# Reading a minibinder interface on a DNA repair methyltransferase

The target is a bacterial methylated-DNA--protein-cysteine methyltransferase, or possibly one domain of it, a protein that repairs DNA by transferring an alkyl group from a damaged base onto its own cysteine.

Target sequence: MKMTALYQSPLGPLYFIEEDERLVEVGFGERAETSTTPLLREAMRQMDAYFNDTLTRFDLPLHPRGTEFQLKVWEALQTIPYGQTRSYQDIARIVGNVKAVRAVGGANNKNPISIIIPCHRVIGKNGKLIGYGGGLEKKAWLLAFEKRTPS

The binder is a helical minibinder of 91 residues.

Starting sequence: MSKIEREIVALIEARVDRYEKSGDEEIIFRMFRFASADIYALAYFEGDEVGLKALDRLIKEGEYPESYRRLRKGFLERNPERFPAALAAEQ

Predicted starting complex, target first:
């Protein structure tokens, strides 16, 4: 049974979908909400802590669905620390196939669990932003936010 | 003005309004950080010149010109090589 909650983020609404006590999707936009769950409440608490600068690493039970290759890419993404970036070539190397750079880009763009699986932290070798499932403006925003600009 | 520019400028305005109405230093700090990220995102998509002109318009016509001046100064100071003439004018 799918359970759904909304969180109002500085980038607009985020929807969270849980199945079988695991988080399967986080995306930008709205969805019809259901009754909440302990997992959804905790996921929203961690997302709130992320945007309030009190959390830099999510700890939630995830179950993203995809091919075996996509799952390897999404696991590699989770190793990128807050405020850092990696190139698509770096990720291809981590998943064990340096020729798979374009396929890594595709898997990155199809990340079903935005922000928590940090696909926004993968950029081109020259620092160019190439793709993001929620749109490149959100990717640029998240990267700028995580760099903790002086103020 | 493009659709993405209008949307980002509206976000900047909303955050500065909340900044100005708050007496809570943590809210002020967070709203300033969010607005700074908005400016970077706008500059990424529309170009640095569009980002600066949007801030100049907000300073001239907006409700909180001093807050917009702070944002503009912060943006220029973090990008000194991109806008040397504008930074020099700020002295």
């Amino acid at each position: 049974m799918k359970m759904t909650a909304l969180y109002q983020s500085p980038l607009g609404p985020l929807y969270f979908i849980e199945e079988d006590e695991r988080l399967v999707e986080v995306g930008f936009g709205e969805r019809a909400e259901t009754s909440t769950t302990p997992l959804l409440r905790e996921a929203m608490r961690q997302m709130d802590a992320y945007f309030n600068d009190t959390l830099t690493r999510f700890d939630l039970p995830l179950h993203p669905r995809g091919t075996e290759f996509q799952l390897k890419v999404w696991e590699a993404l989770q190793t990128i620390p807050y405020g850092q970036t990696r190139s698509y070539q770096d990720i291809a190397r981590i998943v064990g196939n340096v020729k798979a750079v374009r396929a890594v880009g595709g898997a990155n763009n199809k990340n079903p669990i935005s922000i928590i699986i940090p696909c926004h932290r993968v950029i081109g070798k020259n620092g160019k932003l190439i793709g993001y499932g929620g749109g490149l403006e959100k990717k640029a925003w998240l990267l700028a936010f995580e760099k903790r600009t002086p103020s | 003005m493009s659709k993405i520019e209008r949307e980002i400028v509206a976000l900047i305005e909303a955050r500065v309004d909340r900044y100005e109405k708050s007496g809570d230093e943590e809210i002020i700090f967070r709203m300033f950080r969010f607005a700074s990220a908005d400016i970077y995102a706008l500059a990424y998509f529309e170009g640095d010149e569009v980002g600066l002109k949007a801030l100049d318009r907000l300073i001239k016509e907006g409700e909180y010109p001093e807050s917009y001046r702070r944002l503009r100064k912060g943006f220029l100071e973090r990008n000194p090589e991109r806008f040397p003439a504008a930074l020099a004018a700020e002295q």

The site on the target includes a helix bearing Leu136, Glu137, Ala140, Trp141, Ala144 and Phe145, with Pro10, Leu129 and Arg148 in nearby loops. Alongside lie the target's Phe51 and a polar patch of Asp48, Asn52 and Asp53.

All structures and binding effects described here are computed, and none has been measured. Each variant adds one substitution to the current lead, the best design so far.

## The two helices and the surface around target Trp141

Is the Glu7Lys variant predicted to bind the target less well than the starting design?

No, it is predicted to bind better, and it becomes the current lead. Neither side chain makes a steady target contact from this position in binder helix 1, so contacts do not explain the gain. A positive charge may simply suit a site with several acidic residues.

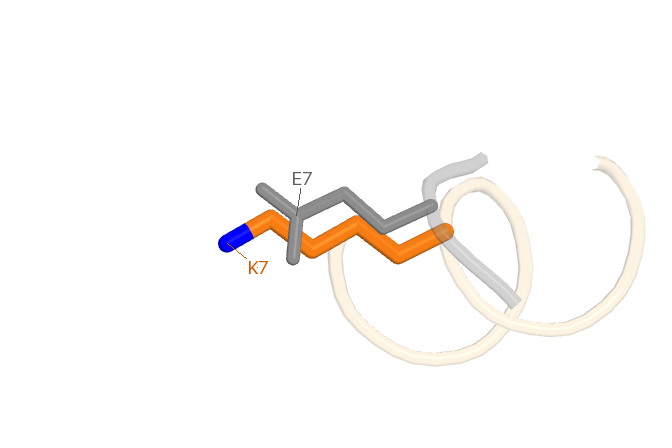
Glu7Lys, with the old side chain gray and the new one orange; target residues, blue in the close-ups, are too distant to be drawn here. In every panel, a dashed line is a polar contact in that particular model; the description keeps to bonds found in a majority of the models.

Would you estimate that Ser36Leu improves, impairs or maintains binding?

It likely impairs binding, by a large predicted margin. Neither serine nor leucine steadily touches the target from this spot in binder helix 2. Binder Tyr44 gains a hydrogen bond to the backbone of target Leu129, and binder Phe45 meets target Glu137, but these additions leave the loss unexplained.

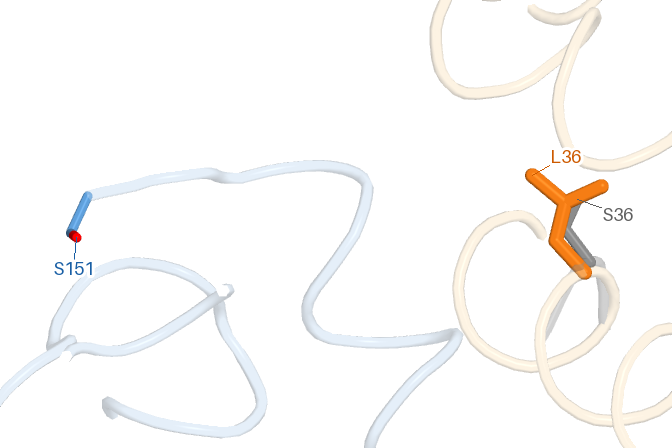
Ser36Leu, shown with target Ser151.

Assuming the Ala41Val variant were built, would it beat the current lead at binding the target?

Most likely yes, by the prediction, and valine is carried forward. In binder helix 2, alanine rests against target Ala140 and Trp141; valine keeps both and also reaches Glu137. Binder Phe45 gains contact with target Glu137 too, while binder Tyr44 loses target Ala140 and a hydrogen bond to the backbone of target Gly127. Valine's extra methyl groups plausibly fill spare room against the target helix.

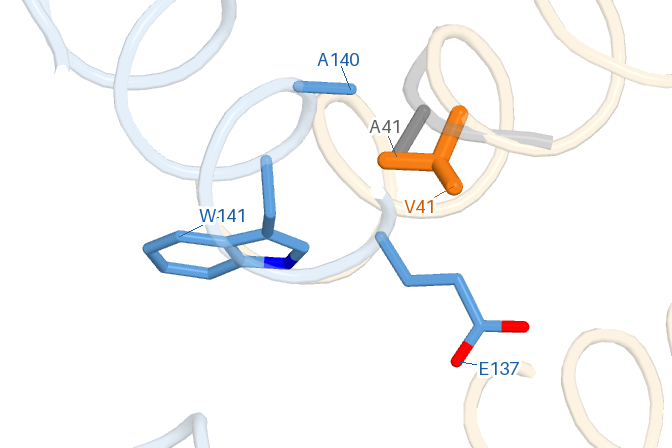
Ala41Val beside target Glu137, Ala140 and Trp141.

Would Phe45Asn likely compromise the binder's hold on the target?

Yes, the predicted hold is far weaker. One turn further along binder helix 2, phenylalanine lies against target Leu136 and Glu137. The asparagine variant cannot be placed reliably, so its contacts are unknown, but a short polar amide is probably a poor cover for a leucine.

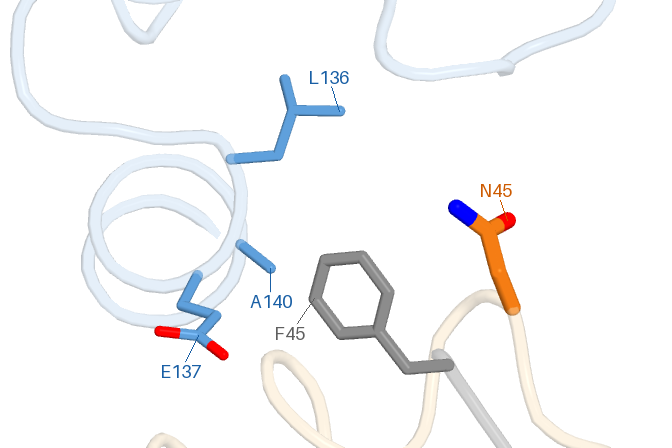
Phe45Asn, laid onto the earlier design's pose, with target Leu136, Glu137 and Ala140.

## The hydrophobic cluster at target Pro10

What verdict would you give Phe34Leu for binding the target?

Unfavourable; computed binding drops steeply. The ring on binder helix 2 nestles among target Pro10, Phe51, Trp141 and Phe145. Leucine retains all but Phe51, which suggests that hydrophobicity alone cannot replace the reach and flat face of an aromatic ring.

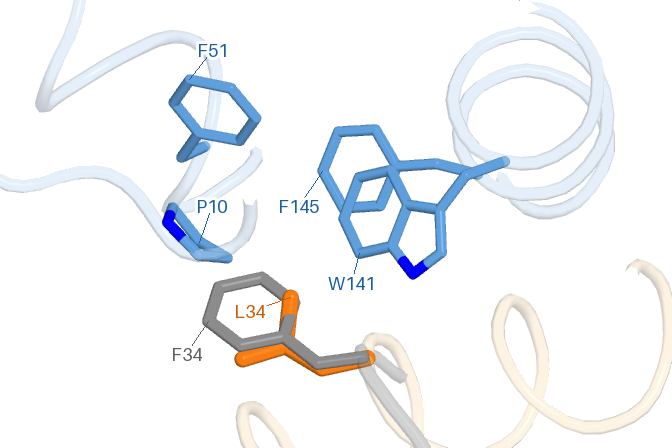
Phe34Leu among target Pro10, Phe51, Trp141 and Phe145.

Is the Phe34Val variant expected to bind less well than the current lead?

Yes, it is expected to bind less well. Valine touches target Pro10 and Trp141 but loses Phe51 and Phe145, again pointing to an underfilled cluster. The contacts do not explain why it suffers less than leucine.

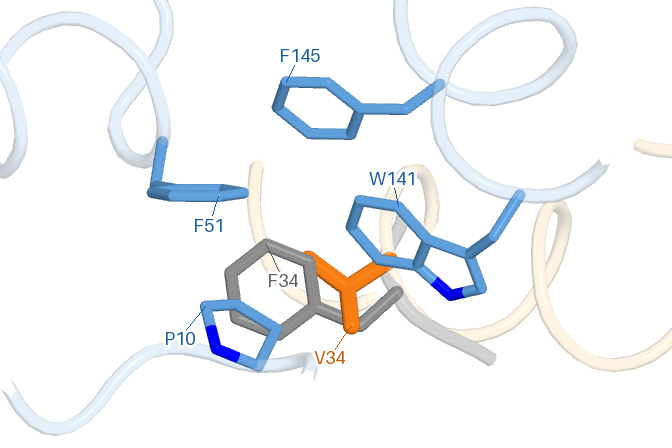
Phe34Val with target Pro10, Phe51, Trp141 and Phe145.

## The acidic edges of the site

Is Arg30Glu likely to improve, impair or maintain binding?

It is predicted to impair binding. Arginine, in binder helix 2, lies along target Asn52 and hydrogen-bonds to it, whereas glutamate only grazes it and may be repelled by the neighbouring aspartates. Among other shifts, binder Phe34 loses target Phe51, and binder Arg33 loses its hydrogen bond to the backbone of target Phe145.

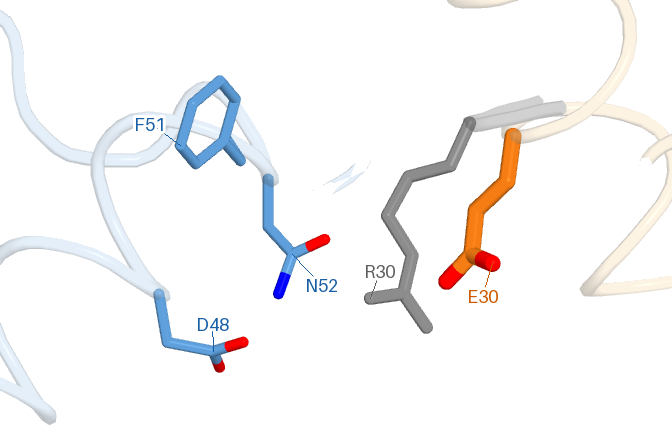
Arg30Glu near target Asp48, Phe51 and Asn52.

If the Ile8Tyr variant were made, would it outdo the current lead?

Most likely, yes; modelled binding improves, and this variant takes over as the current lead. Isoleucine in binder helix 1 has no steady partner on the target, but tyrosine leans on target Glu137 and hydrogen-bonds to it. The longer, hydroxyl-tipped side chain apparently more than offsets the lost packing between binder Arg30 and target Asn52.

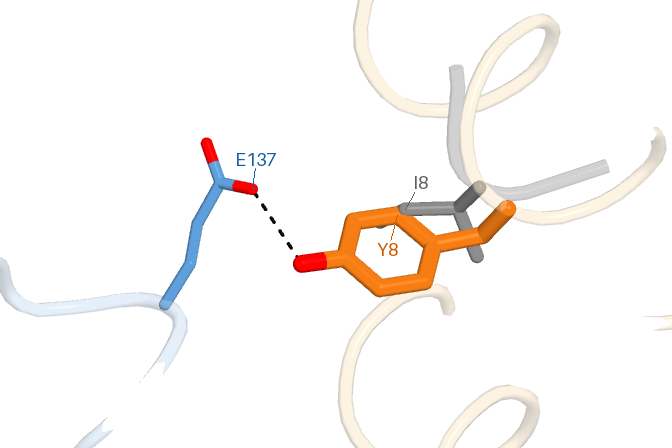
Ile8Tyr beside target Glu137.

Would Arg33Tyr be expected to loosen the binder's hold?

Yes, a looser hold is predicted. From binder helix 2, arginine forms a salt bridge with target Asp53, hydrogen-bonds to the backbone of target Phe145, and lies against both that residue and the like-charged target Arg148. Tyrosine keeps only the Arg148 contact. Any relief of repulsion seems too small to pay for what is lost.

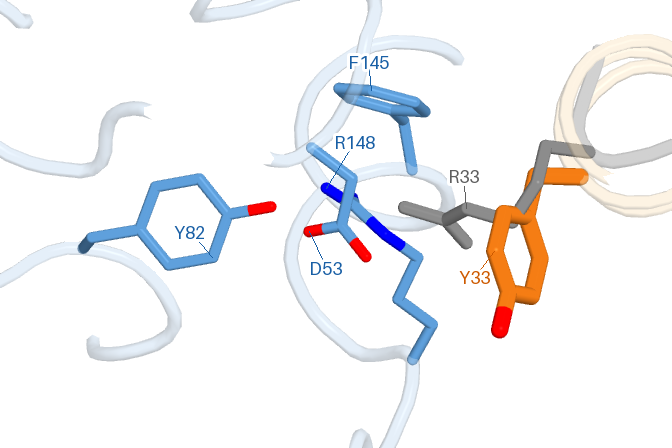
Arg33Tyr with target Asp53, Tyr82, Phe145 and Arg148.

What is your verdict on Arg30Lys?

Neutral; predicted binding is about flat, and arginine stays. In the current lead, binder Arg30 has a salt bridge to target Asp48 and a hydrogen bond to target Asn52. Lysine keeps only the hydrogen bond, and binder Phe34 slips off target Phe51. A positive side chain that reaches the asparagine may be enough.

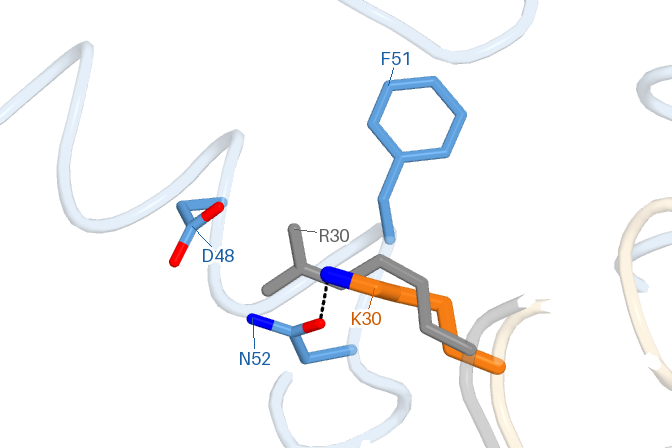
Arg30Lys near target Asp48, Phe51 and Asn52.

Should we expect the Glu26Leu variant to bind less well than the current lead?

No, it is modelled to bind about as well, and it is not adopted. Glutamate, early in binder helix 2, hydrogen-bonds to target Asn52, while leucine makes no lasting contact. That bond appears dispensable, perhaps because water can replace it.

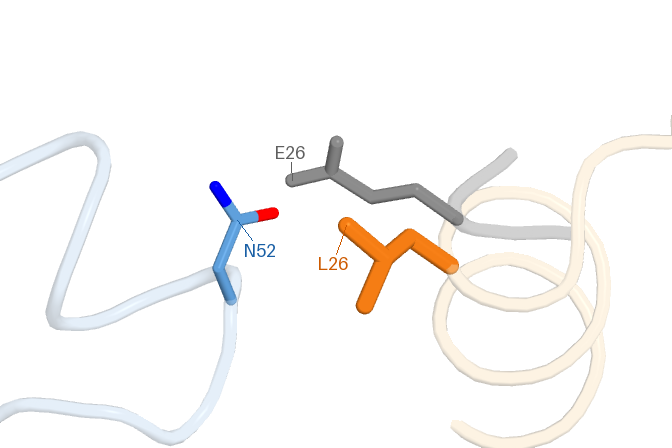
Glu26Leu beside target Asn52.

By your estimate, does Arg33Lys improve, impair or maintain binding?

It is predicted to roughly maintain binding, so the current lead stands. Lysine keeps the salt bridge to target Asp53 and the contact with target Phe145, but gives up the backbone hydrogen bond and the contact with target Arg148. Set beside tyrosine, it suggests that the retained interactions matter more.

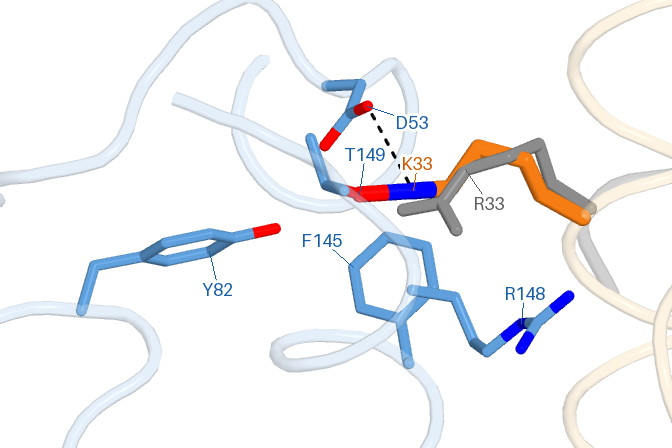
Arg33Lys with target Asp53, Tyr82, Phe145, Arg148 and Thr149.

## Along the binding face of helix 2

Supposing the Tyr40Leu variant were built, would it beat the current lead?

Probably not; they are about even in predicted binding, and tyrosine remains. Both side chains rest on target Ala144, whose methyl group seems not to need an aromatic partner. Binder Arg78 loses a hydrogen bond to that alanine's backbone at no evident cost.

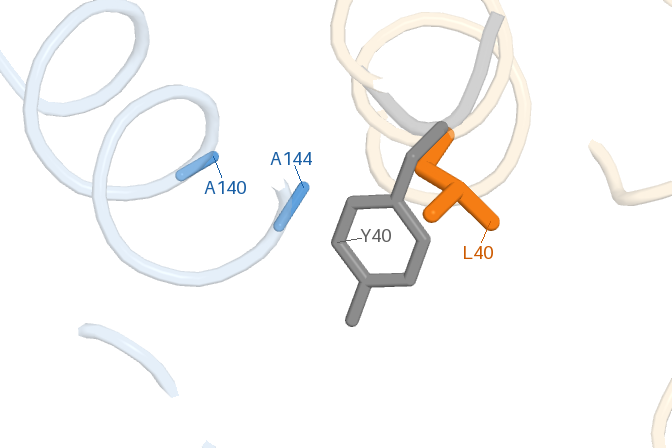
Tyr40Leu beside target Ala140 and Ala144.

Is Asp38Val likely to compromise the binder's grip?

Yes, the computed grip weakens greatly. Aspartate hydrogen-bonds to target Trp141, whose ring NH is a natural donor for a carboxylate. No trustworthy placement emerges for the variant, but valine's side chain cannot accept such a bond, a plausible reason for the loss.

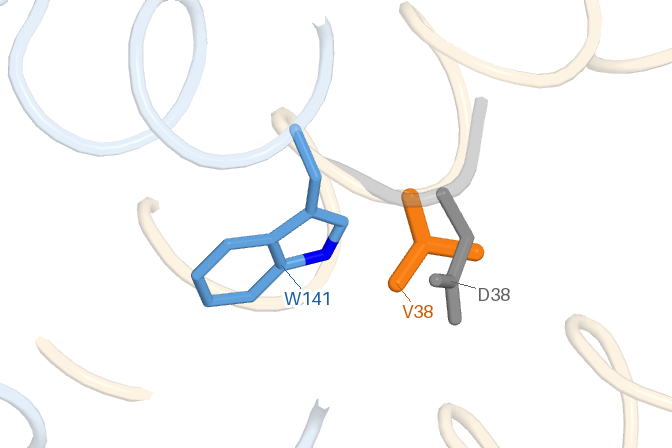
Asp38Val beside target Trp141.

What verdict does Arg30Tyr earn?

Unfavourable; modelled binding goes down. Arginine's links to target Asp48 and Asn52 disappear, and tyrosine finds no steady partner. Together with glutamate and lysine, this suggests a preference for a flexible, positive hydrogen-bond donor.

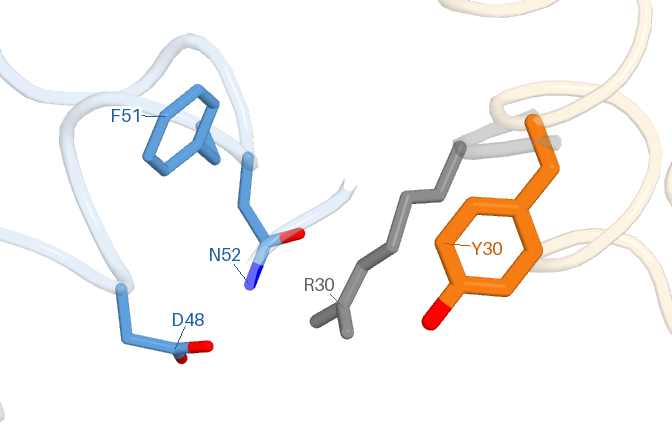
Arg30Tyr near target Asp48, Phe51 and Asn52.

Is the Ala37Trp variant predicted to bind less well than the current lead?

Yes, predicted binding is far poorer. Alanine's methyl group tucks against target Trp141 and Phe145. How the variant would sit is uncertain, but tryptophan is probably too bulky for so close an approach between helices.

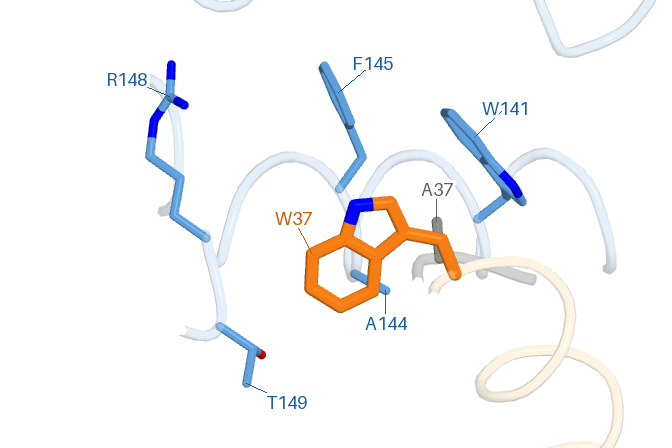
Ala37Trp among target Trp141, Ala144, Phe145, Arg148 and Thr149.

Would you expect Phe29Arg to improve, impair or maintain binding?

It is predicted to improve binding, and the substitution is kept. Phenylalanine merely rests against target Asp53. Arginine forms a salt bridge with it and hydrogen-bonds to both the side chain and backbone of target Asn52, apparently a better match for this oxygen-rich patch.

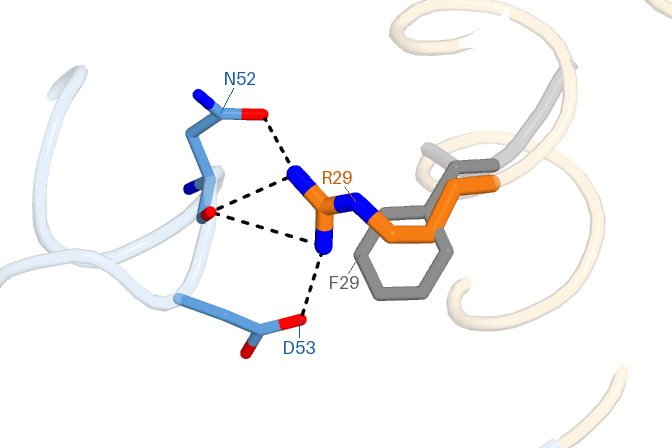
Phe29Arg beside target Asn52 and Asp53.

## The whole interface

The best design overall carries Glu7Lys, Ile8Tyr, Phe29Arg and Ala41Val, and is predicted to bind far better than the start.

Final sequence: MSKIERKYVALIEARVDRYEKSGDEEIIRRMFRFASADIYVLAYFEGDEVGLKALDRLIKEGEYPESYRRLRKGFLERNPERFPAALAAEQ

Its interface is modelled with confidence. Binder Lys7 now forms a salt bridge with target Glu137 alongside binder Tyr8, while binder Val41 touches only target Ala140 and Trp141.

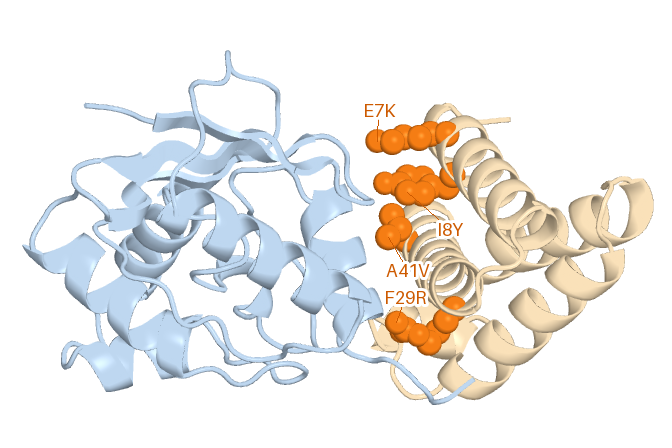
The final complex, with the target pale blue, the binder pale orange and the side chains that differ from the start as orange spheres.

The predictions favour a closely fitted core on binder helix 2: an aromatic ring at position 34 for the cluster around target Pro10, a large hydrophobe at 45 for target Leu136, and a hydrogen-bond acceptor at 38 for target Trp141. Against that tryptophan, binder position 37 does better small, and 41 prefers valine to alanine. Binder Tyr44 contacts target Leu129 but is untested.

At the edges, they favour positive side chains at binder positions 29, 30 and 33, facing target Asp48, Asn52 and Asp53, with binder Lys7 and Tyr8 facing target Glu137. Binder positions 26 and 40 tolerate leucine. The changes they argue against in the binder are aliphatic replacements at 34, leucine at 36, great bulk at 37, valine at 38, asparagine at 45, an acid at 30, and tyrosine at 30 or 33.